# Nanobody edits against a bacterial thioesterase domain-containing protein

The target is a bacterial thioesterase domain-containing protein.

Target sequence: MQTSENTNFQLPDLKNSMGENLGIEFQSIQSGLVEATMPVDHRTCQPFGILNGGASLALAEIMAGHGSVPLCGPDQMPCGIQVSASHVSMMPVGTFVKATARLIQRGATLHVWNVDITSPSGKLISTARVVNLIVKKRQ

Starting nanobody, numbered sequentially along the chain: EVKLVESGGGLVQPGGSLRLSCAASGSIFRIDSMGWYRQTPGKQRDLVADITTTGRTYYGDSVKGRFTISRDNTKNTVYLQMNSLKPEDTAVYYCYGGNEDDDAYWGQGTQVTVSS

Backbone model:
Amino acid sequence: MQTSENTNFQLPDLKNSMGENLGIEFQSIQSGLVEATMPVDHRTCQPFGILNGGASLALAEIMAGHGSVPLCGPDQMPCGIQVSASHVSMMPVGTFVKATARLIQRGATLHVWNVDITSPSGKLISTARVVNLIVKKRQ
Amino acid sequence: EVKLVESGGGLVQPGGSLRLSCAASGSIFRIDSMGWYRQTPGKQRDLVADITTTGRTYYGDSVKGRFTISRDNTKNTVYLQMNSLKPEDTAVYYCYGGNEDDDAYWGQGTQVTVSS
């Protein structure tokens, strides 16, 4: 338990979900650290060929949700209750964004994640905050 | 001006291997991200693999575990080792490089064909 922080968790299968529709691909999930990519193309862009900020919000929330799951007890699940972001640069279609979600607070009932989304070369495109409420699964 | 030159494409049987190379040359500089995209006719380019100057790697789901990207920063060269090739890997593979200002550089592409 104490030494599992560097353990890579099994990546989720996004089949039949918004994550698949947006082309999101997880690279790694570790305790408090999630890495993923998302294409910048017709699935995720504005009609004028720039990444849609809403797709970036979806990416952040999906990453944080899956990041919280392995941190929950067996009868618990995360429930997203807030996502907010600052979209600080435009990202034109043609390549992809890299995203890193880092757990900044692990409380008994709340997980708070920061998600930075960058161009392939590392330029900041968006920074987001996601809050997950940790709830008991219904029987 | 930055030029990217790919090599190593060709015809291979299913289950085979190929190694692609891409060398960057020109009057500058730092290319912070280098990698590979592929495109089949009538489809958009898809990310195959990306690697940073510090060695951090990113892969598309369909190639993860089969392809390995590596980089020689002293030669500004990126390599793609493609193992366990499948017919669906048939595509034109484009080398890509990007700097911190999001200037993007593309190679001319090299054909990879996986067919029995």
């Amino acid at each position: 338990m104490q030494t599992s922080e560097n353990t890579n968790f099994q990546l989720p299968d996004l089949k039949n979900s918004m994550g698949e529709n947006l082309g999101i691909e997880f690279q790694s999930i570790q305790s408090g650290l999630v890495e993923a990519t998302m294409p910048v193309d017709h699935r995720t862009c504005q009609p004028f060929g720039i990444l849609n900020g809403g797709a970036s919000l979806a990416l952040a929330e999906i990453m944080a949700g899956h990041g919280s799951v392995p941190l929950c007890g067996p009868d618990q699940m995360p429930c997203g209750i807030q996502v907010s972001a600052s979209h600080v640069s435009m990202m034109p279609v043609g390549t992809f964004v890299k995203a890193t979600a880092r757990l900044i607070q692990r409380g008994a009932t709340l997980h708070v994640w920061n998600v930075d989304i960058t161009s392939p070369s590392g330029k900041l495109i968006s920074t987001a905050r996601v809050v997950n409420l940790i709830v008991k699964k219904r029987q | 001006e930055v030029k990217l030159v790919e090599s190593g494409g060709g015809l291979v049987q299913p289950g085979g291997s190929l190694r692609l190379s891409c060398a960057a040359s020109g009057s500058i500089f730092r290319i912070d991200s280098m990698g590979w995209y592929r495109q089949t006719p009538g489809k958009q380019r898809d990310l195959v693999a990306d690697i940073t100057t510090t060695g951090r790697t990113y892969y598309g789901d369909s190639v993860k575990g089969r392809f390995t990207i590596s980089r020689d920063n002293t030669k500004n060269t990126v390599y793609l080792q493609m193992n366990s090739l499948k017919p669906e890997d048939t595509a034109v593979y484009y080398c890509y490089g990007g700097n911190e200002d999001d200037d993007a550089y593309w190679g001319q592409g090299t054909q990879v064909t996986v067919s029995s």

All structures and binding effects here come from computation, not from measurement.

## Tyr59 to Val

The Tyr59 to Val variant is predicted to underperform the parent sequence, the best design so far. In CDR2, the backbone of Tyr59 hydrogen-bonds to target Gln27. Valine could make the same bond, yet the variant has no reliable pose, so the tyrosine side chain may help hold this backbone in place.

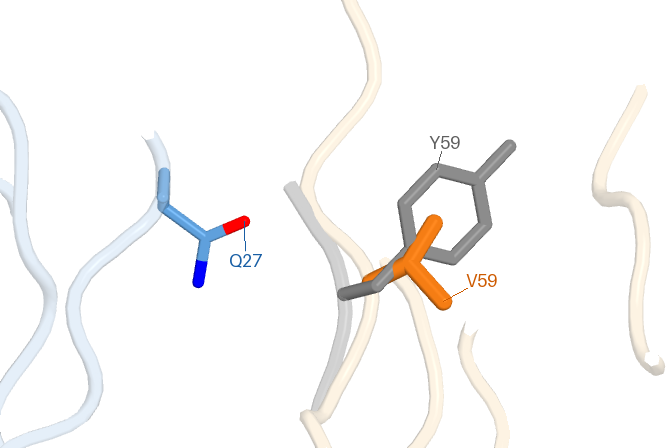
Tyr59 to Val near target Gln27, with the old side chain gray, the new one orange and target residues blue. These views use one predicted model apiece and draw its polar contacts as dashes; the text goes by what most predictions agree on, which may be fewer bonds.

## Thr57 to Ile

Of the parent sequence and the Thr57 to Ile variant, the better predicted binder is the parent, by far. Thr57 of CDR2 only grazes target Gln27, and isoleucine leaves the binding mode uncertain. So faint a contact does not explain the loss.

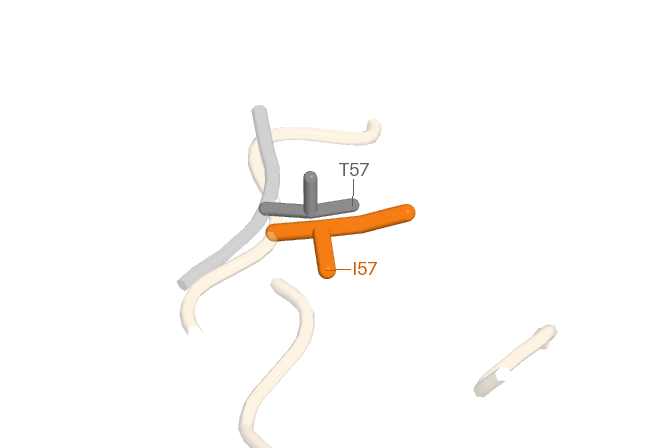
Thr57 to Ile, with no target residue close enough to draw.

## Tyr59 to His

Predicted binding strength for the Tyr59 to His variant is lower than for the parent sequence. Histidine retains a ring, but no dependable pose emerges to preserve the backbone bond to target Gln27. Aromatic character alone appears insufficient here.

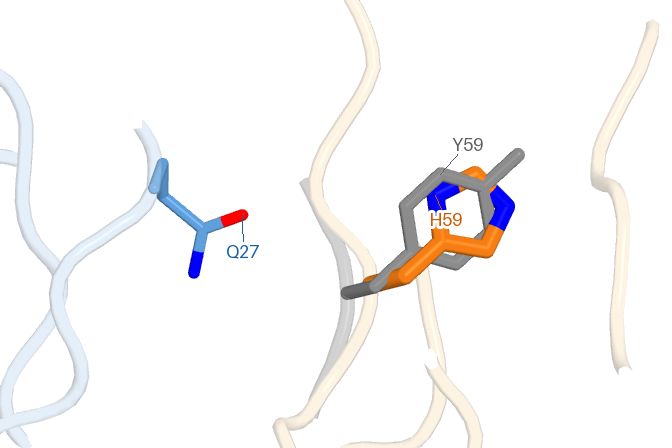
Tyr59 to His, laid onto the parent's pose, near target Gln27.

## Asn99 to Gly

Consider Asn99 to Gly. Relative to the parent sequence, predicted affinity is sharply lowered. The backbone of Asn99, in CDR3, hydrogen-bonds to Ser121 in a target loop. The variant cannot be placed with confidence, perhaps because glycine makes CDR3 too flexible.

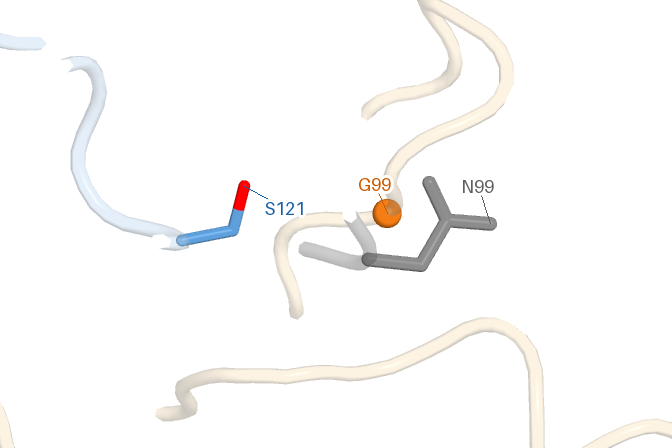
Asn99 to Gly, laid onto the parent's pose, near target Ser121.

## Ser33 to Leu

Applied to the parent sequence, Ser33 to Leu strongly disfavors modelled binding. Ser33 of CDR1 rests against target Pro120 and Ser121 and hydrogen-bonds to the Pro120 backbone. Leucine is bulkier and lacks a hydroxyl, and the variant finds no convincing pose.

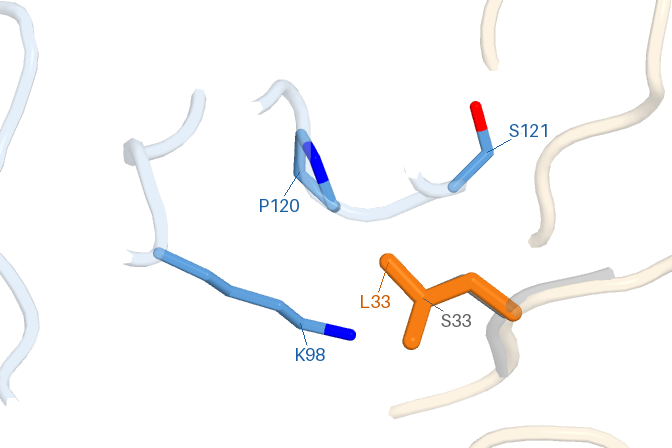
Ser33 to Leu, laid onto the parent's pose, near target Lys98, Pro120 and Ser121.

## Asp102 to Gly

The Asp102 to Gly variant is expected to fall far short of the parent sequence. Asp102 of CDR3 hydrogen-bonds to target Ser119 and lies against target Lys123, forming a salt bridge. Glycine removes the carboxylate that suits both partners, and the pose becomes uncertain.

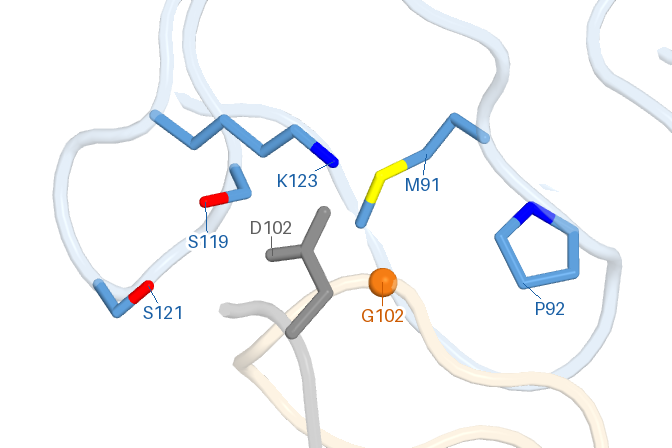
Asp102 to Gly near target Ser119, Ser121 and Lys123.

## Asp102 to Asn

Between the parent sequence and the Asp102 to Asn variant, the prediction heavily favors the parent. Asparagine has much the same shape as aspartate and can hydrogen-bond, but it cannot form the salt bridge to target Lys123. With no reliable pose for either replacement, the charged carboxylate itself seems important.

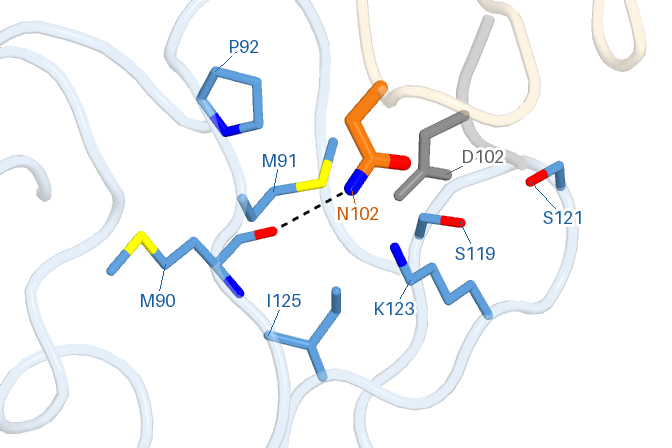
Asp102 to Asn near target Ser119, Ser121 and Lys123.

## Ser33 to Thr

Computed binding strength for the Ser33 to Thr variant is much lower than for the parent sequence. Threonine keeps a hydroxyl that could bond to target Pro120, yet its binding mode is unresolved. Taken with leucine, this suggests a space too tight for even one extra methyl group.

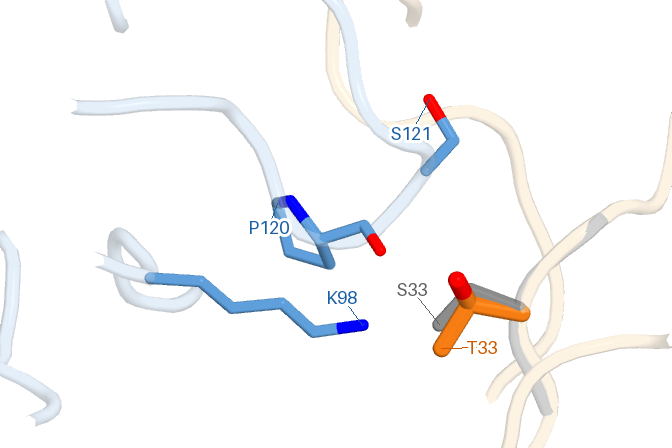
Ser33 to Thr, laid onto the parent's pose, near target Lys98, Pro120 and Ser121.

## Asn99 to Pro

Consider Asn99 to Pro. Expected affinity drops far below that of the parent sequence, and no trustworthy pose remains. Proline restricts the backbone and lacks an amide hydrogen, which may disturb the bond to target Ser121. Stiffening this position serves no better than loosening it.

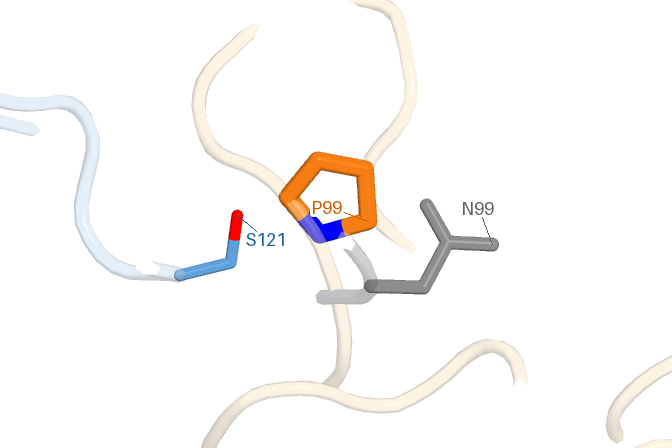
Asn99 to Pro, laid onto the parent's pose, near target Ser121.

## Glu100 to Thr

Applied to the parent sequence, Glu100 to Thr is predicted to disfavor binding. Glu100 of CDR3 only brushes target Ser121 and Lys123, and the variant has no settled pose. Losing a negative charge near that lysine is a possible cause, although the parent shows no salt bridge between them.

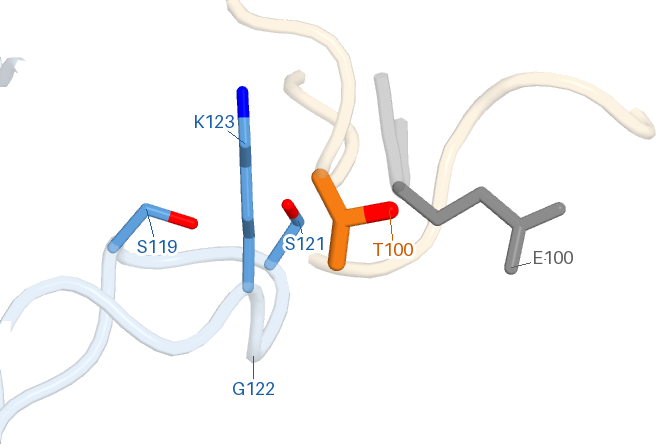
Glu100 to Thr, laid onto the parent's pose, near target Ser121 and Lys123.

## Tyr96 to Val

The Tyr96 to Val variant greatly underperforms the parent sequence in modelled binding. Tyr96, at the base of CDR3, lies against target Thr95 and Pro120. Valine gives no dependable pose and is probably too short to fill the space that the ring occupies.

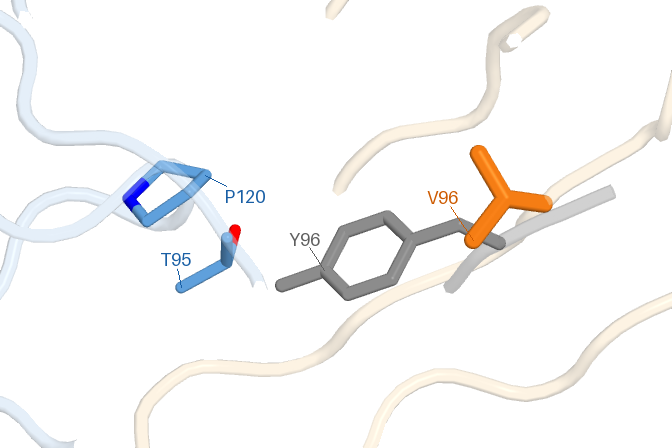
Tyr96 to Val near target Thr95 and Pro120.

## Gly98 to Val

Of the parent sequence and the Gly98 to Val variant, the better predicted binder is the variant. Gly98 of CDR3 hardly reaches target Ser121, whereas valine packs against target Pro120. Its methyl groups suit the nonpolar proline ring and plausibly fill a gap.

Other contacts shift too. Binder Tyr96 trades target Thr95 and Pro120 for target Phe96, binder Tyr37 loses its packing on Thr95, and binder Asp102 gains a hydrogen bond to the backbone of target Ser121. The gain may reflect this whole rearrangement. Val98 is carried forward into the parent sequence.

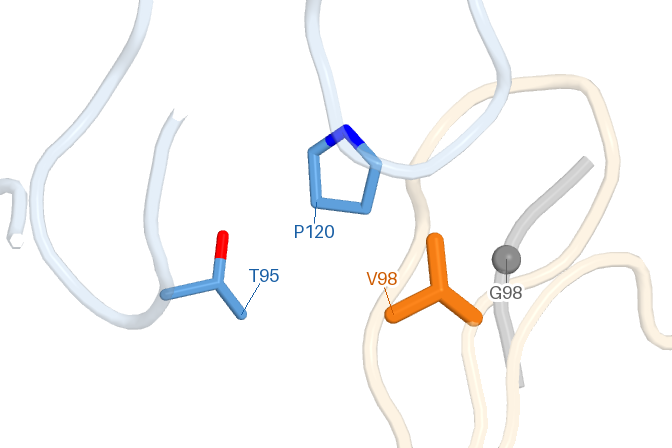
Gly98 to Val near target Thr95 and Pro120.

## Tyr58 to Asp

Predicted binding strength for the Tyr58 to Asp variant is far lower than for the parent sequence. Tyr58 of CDR2 spreads across Gln27, Thr37 and Lys98 on the target's strands. Aspartate might attract the lysine, but it yields no convincing pose, suggesting that broad ring contact matters more here than complementary charge.

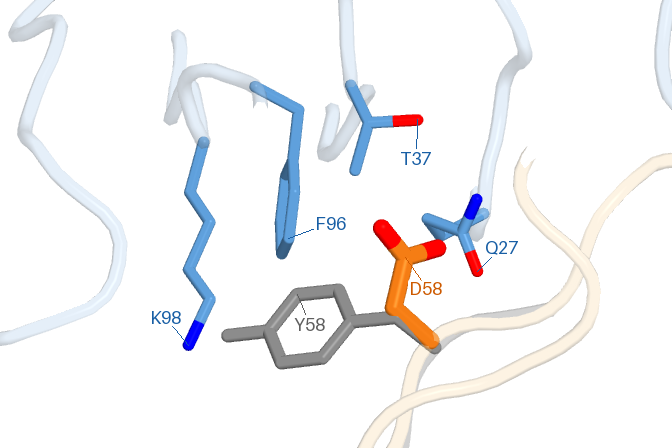
Tyr58 to Asp, laid onto the parent's pose, near target Gln27, Thr37, Phe96 and Lys98.

## Arg56 to Lys

Consider Arg56 to Lys. Relative to the parent sequence, predicted affinity is raised. Both residues form a salt bridge from CDR2 to target Glu35, and binder Tyr37 gains a hydrogen bond to the backbone of target Thr95. The slimmer lysine may let the surfaces settle together, though the contacts do not establish why it helps. Lys56 joins Val98 in the parent sequence.

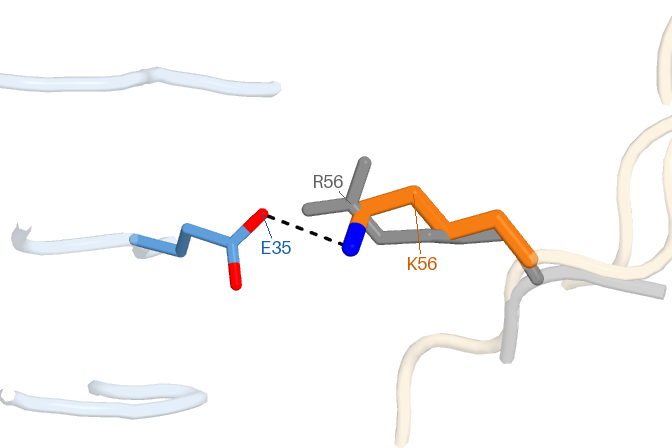
Arg56 to Lys near target Glu35.

## Thr57 to Lys

Applied to the parent sequence, Thr57 to Lys is roughly neutral for computed binding and is not retained. Lysine, like threonine, only grazes target Gln27. The bond from binder Tyr37 to target Thr95 disappears without evident cost, so it may contribute little. Position 57 may prefer polar side chains, although isoleucine was tried on an earlier parent.

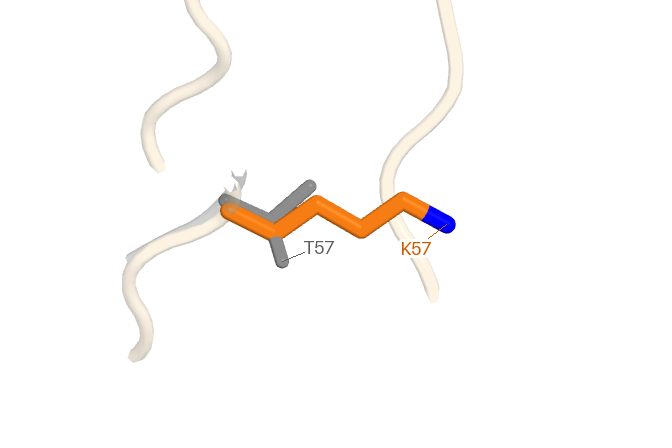
Thr57 to Lys, with no target residue close enough to draw.

## Glu100 to Asp

The Glu100 to Asp variant parallels the parent sequence in predicted binding, and glutamate stays. In this parent, the backbone of Glu100 hydrogen-bonds to target Ser121, while aspartate makes only marginal contact there. Together with the earlier threonine result, this hints that negative charge matters more than that bond.

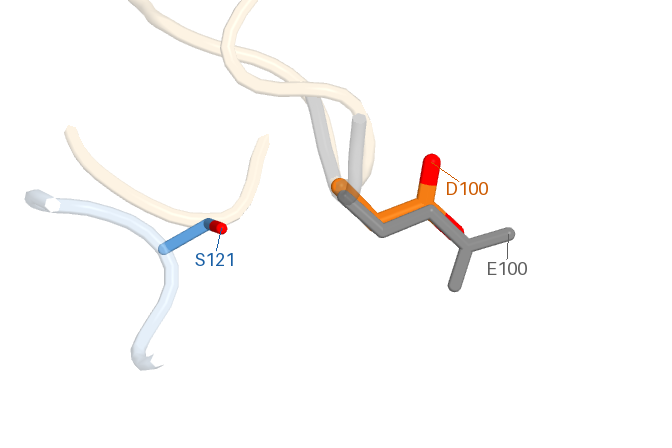
Glu100 to Asp near target Ser121.

## Asn99 to Tyr

Of the parent sequence and the Asn99 to Tyr variant, the parent is expected to bind much better. Asn99 now only skims target Ser121, as does tyrosine. Binder Ser33 loses its packing on target Pro120, while binder Gln44 gains a hydrogen bond to target His42. These shifts do not clearly explain so large a loss, but three unfavorable replacements suggest that asparagine helps shape CDR3.

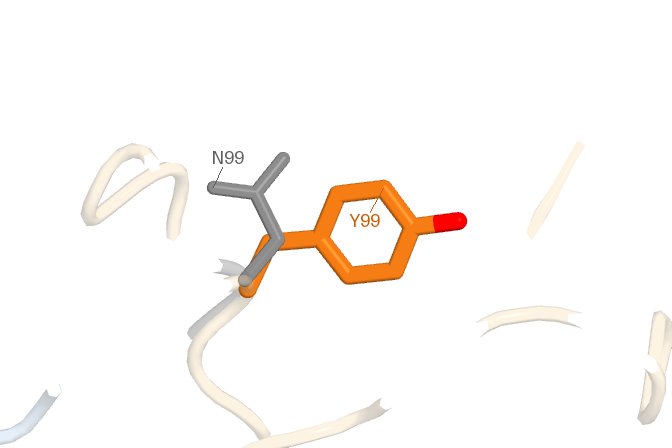
Asn99 to Tyr, with no target residue close enough to draw.

## Ala104 to Val

Modelled binding strength for the Ala104 to Val variant is about level with the parent sequence, so alanine remains. Ala104 of CDR3 scarcely meets target Thr95, whereas valine packs against it. Added nonpolar contact here brings no evident benefit, unlike that at Pro120.

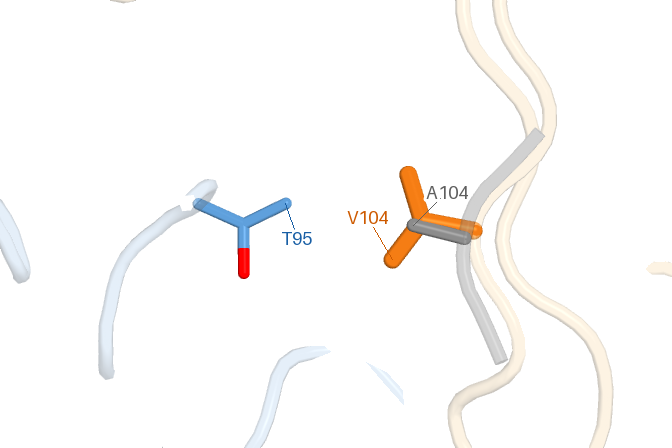
Ala104 to Val near target Thr95.

## The resulting design

The best design overall carries Gly98 to Val and Arg56 to Lys. It is predicted to bind far better than the starting nanobody, with moderate confidence in the modelled interface.

Final sequence: EVKLVESGGGLVQPGGSLRLSCAASGSIFRIDSMGWYRQTPGKQRDLVADITTTGKTYYGDSVKGRFTISRDNTKNTVYLQMNSLKPEDTAVYYCYGVNEDDDAYWGQGTQVTVSS

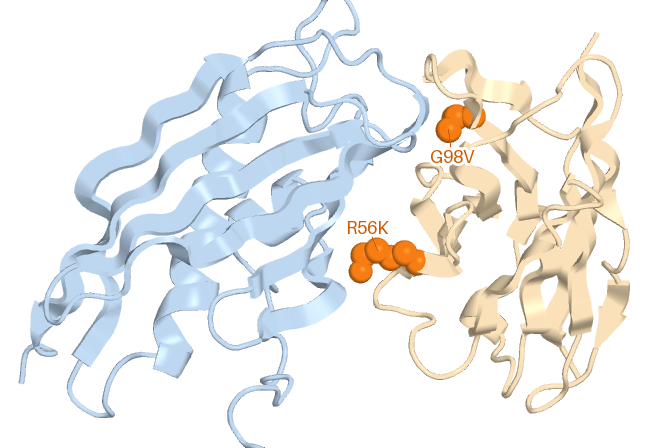
The final complex, with the target pale blue, the binder pale orange and side chains that differ from the start as orange spheres.

## What this target wants from a binder

Around the target's Pro120 and Ser121 loop, the predictions favor a small serine at binder position 33, valine at 98 against the proline, and aspartate at 102. In the final model, Asp102 hydrogen-bonds to target Ser119 and Ser121, and its starting salt bridge to Lys123 is no longer seen. Asparagine is preferred at binder position 99, and an acidic residue at 100.

Along the target's strands, they favor binder Tyr58 across Gln27, Thr37 and Lys98, Tyr59 with its backbone bonded to Gln27, Tyr96 against Phe96, and Lys56 paired with Glu35. Binder Tyr37, Leu47 and Asp50 also surround target Phe96, and binder Asp50 and Asp46 form salt bridges with target Lys98 and Arg43, respectively, but these four positions are untested.

The predictions argue against enlarging binder Ser33, shrinking the tyrosines at 58, 59 and 96, removing the charge at 100 or 102, or placing glycine, proline or tyrosine at 99. Isoleucine at 57 is also disfavored, a reminder that a residue with little target contact is not necessarily free to change.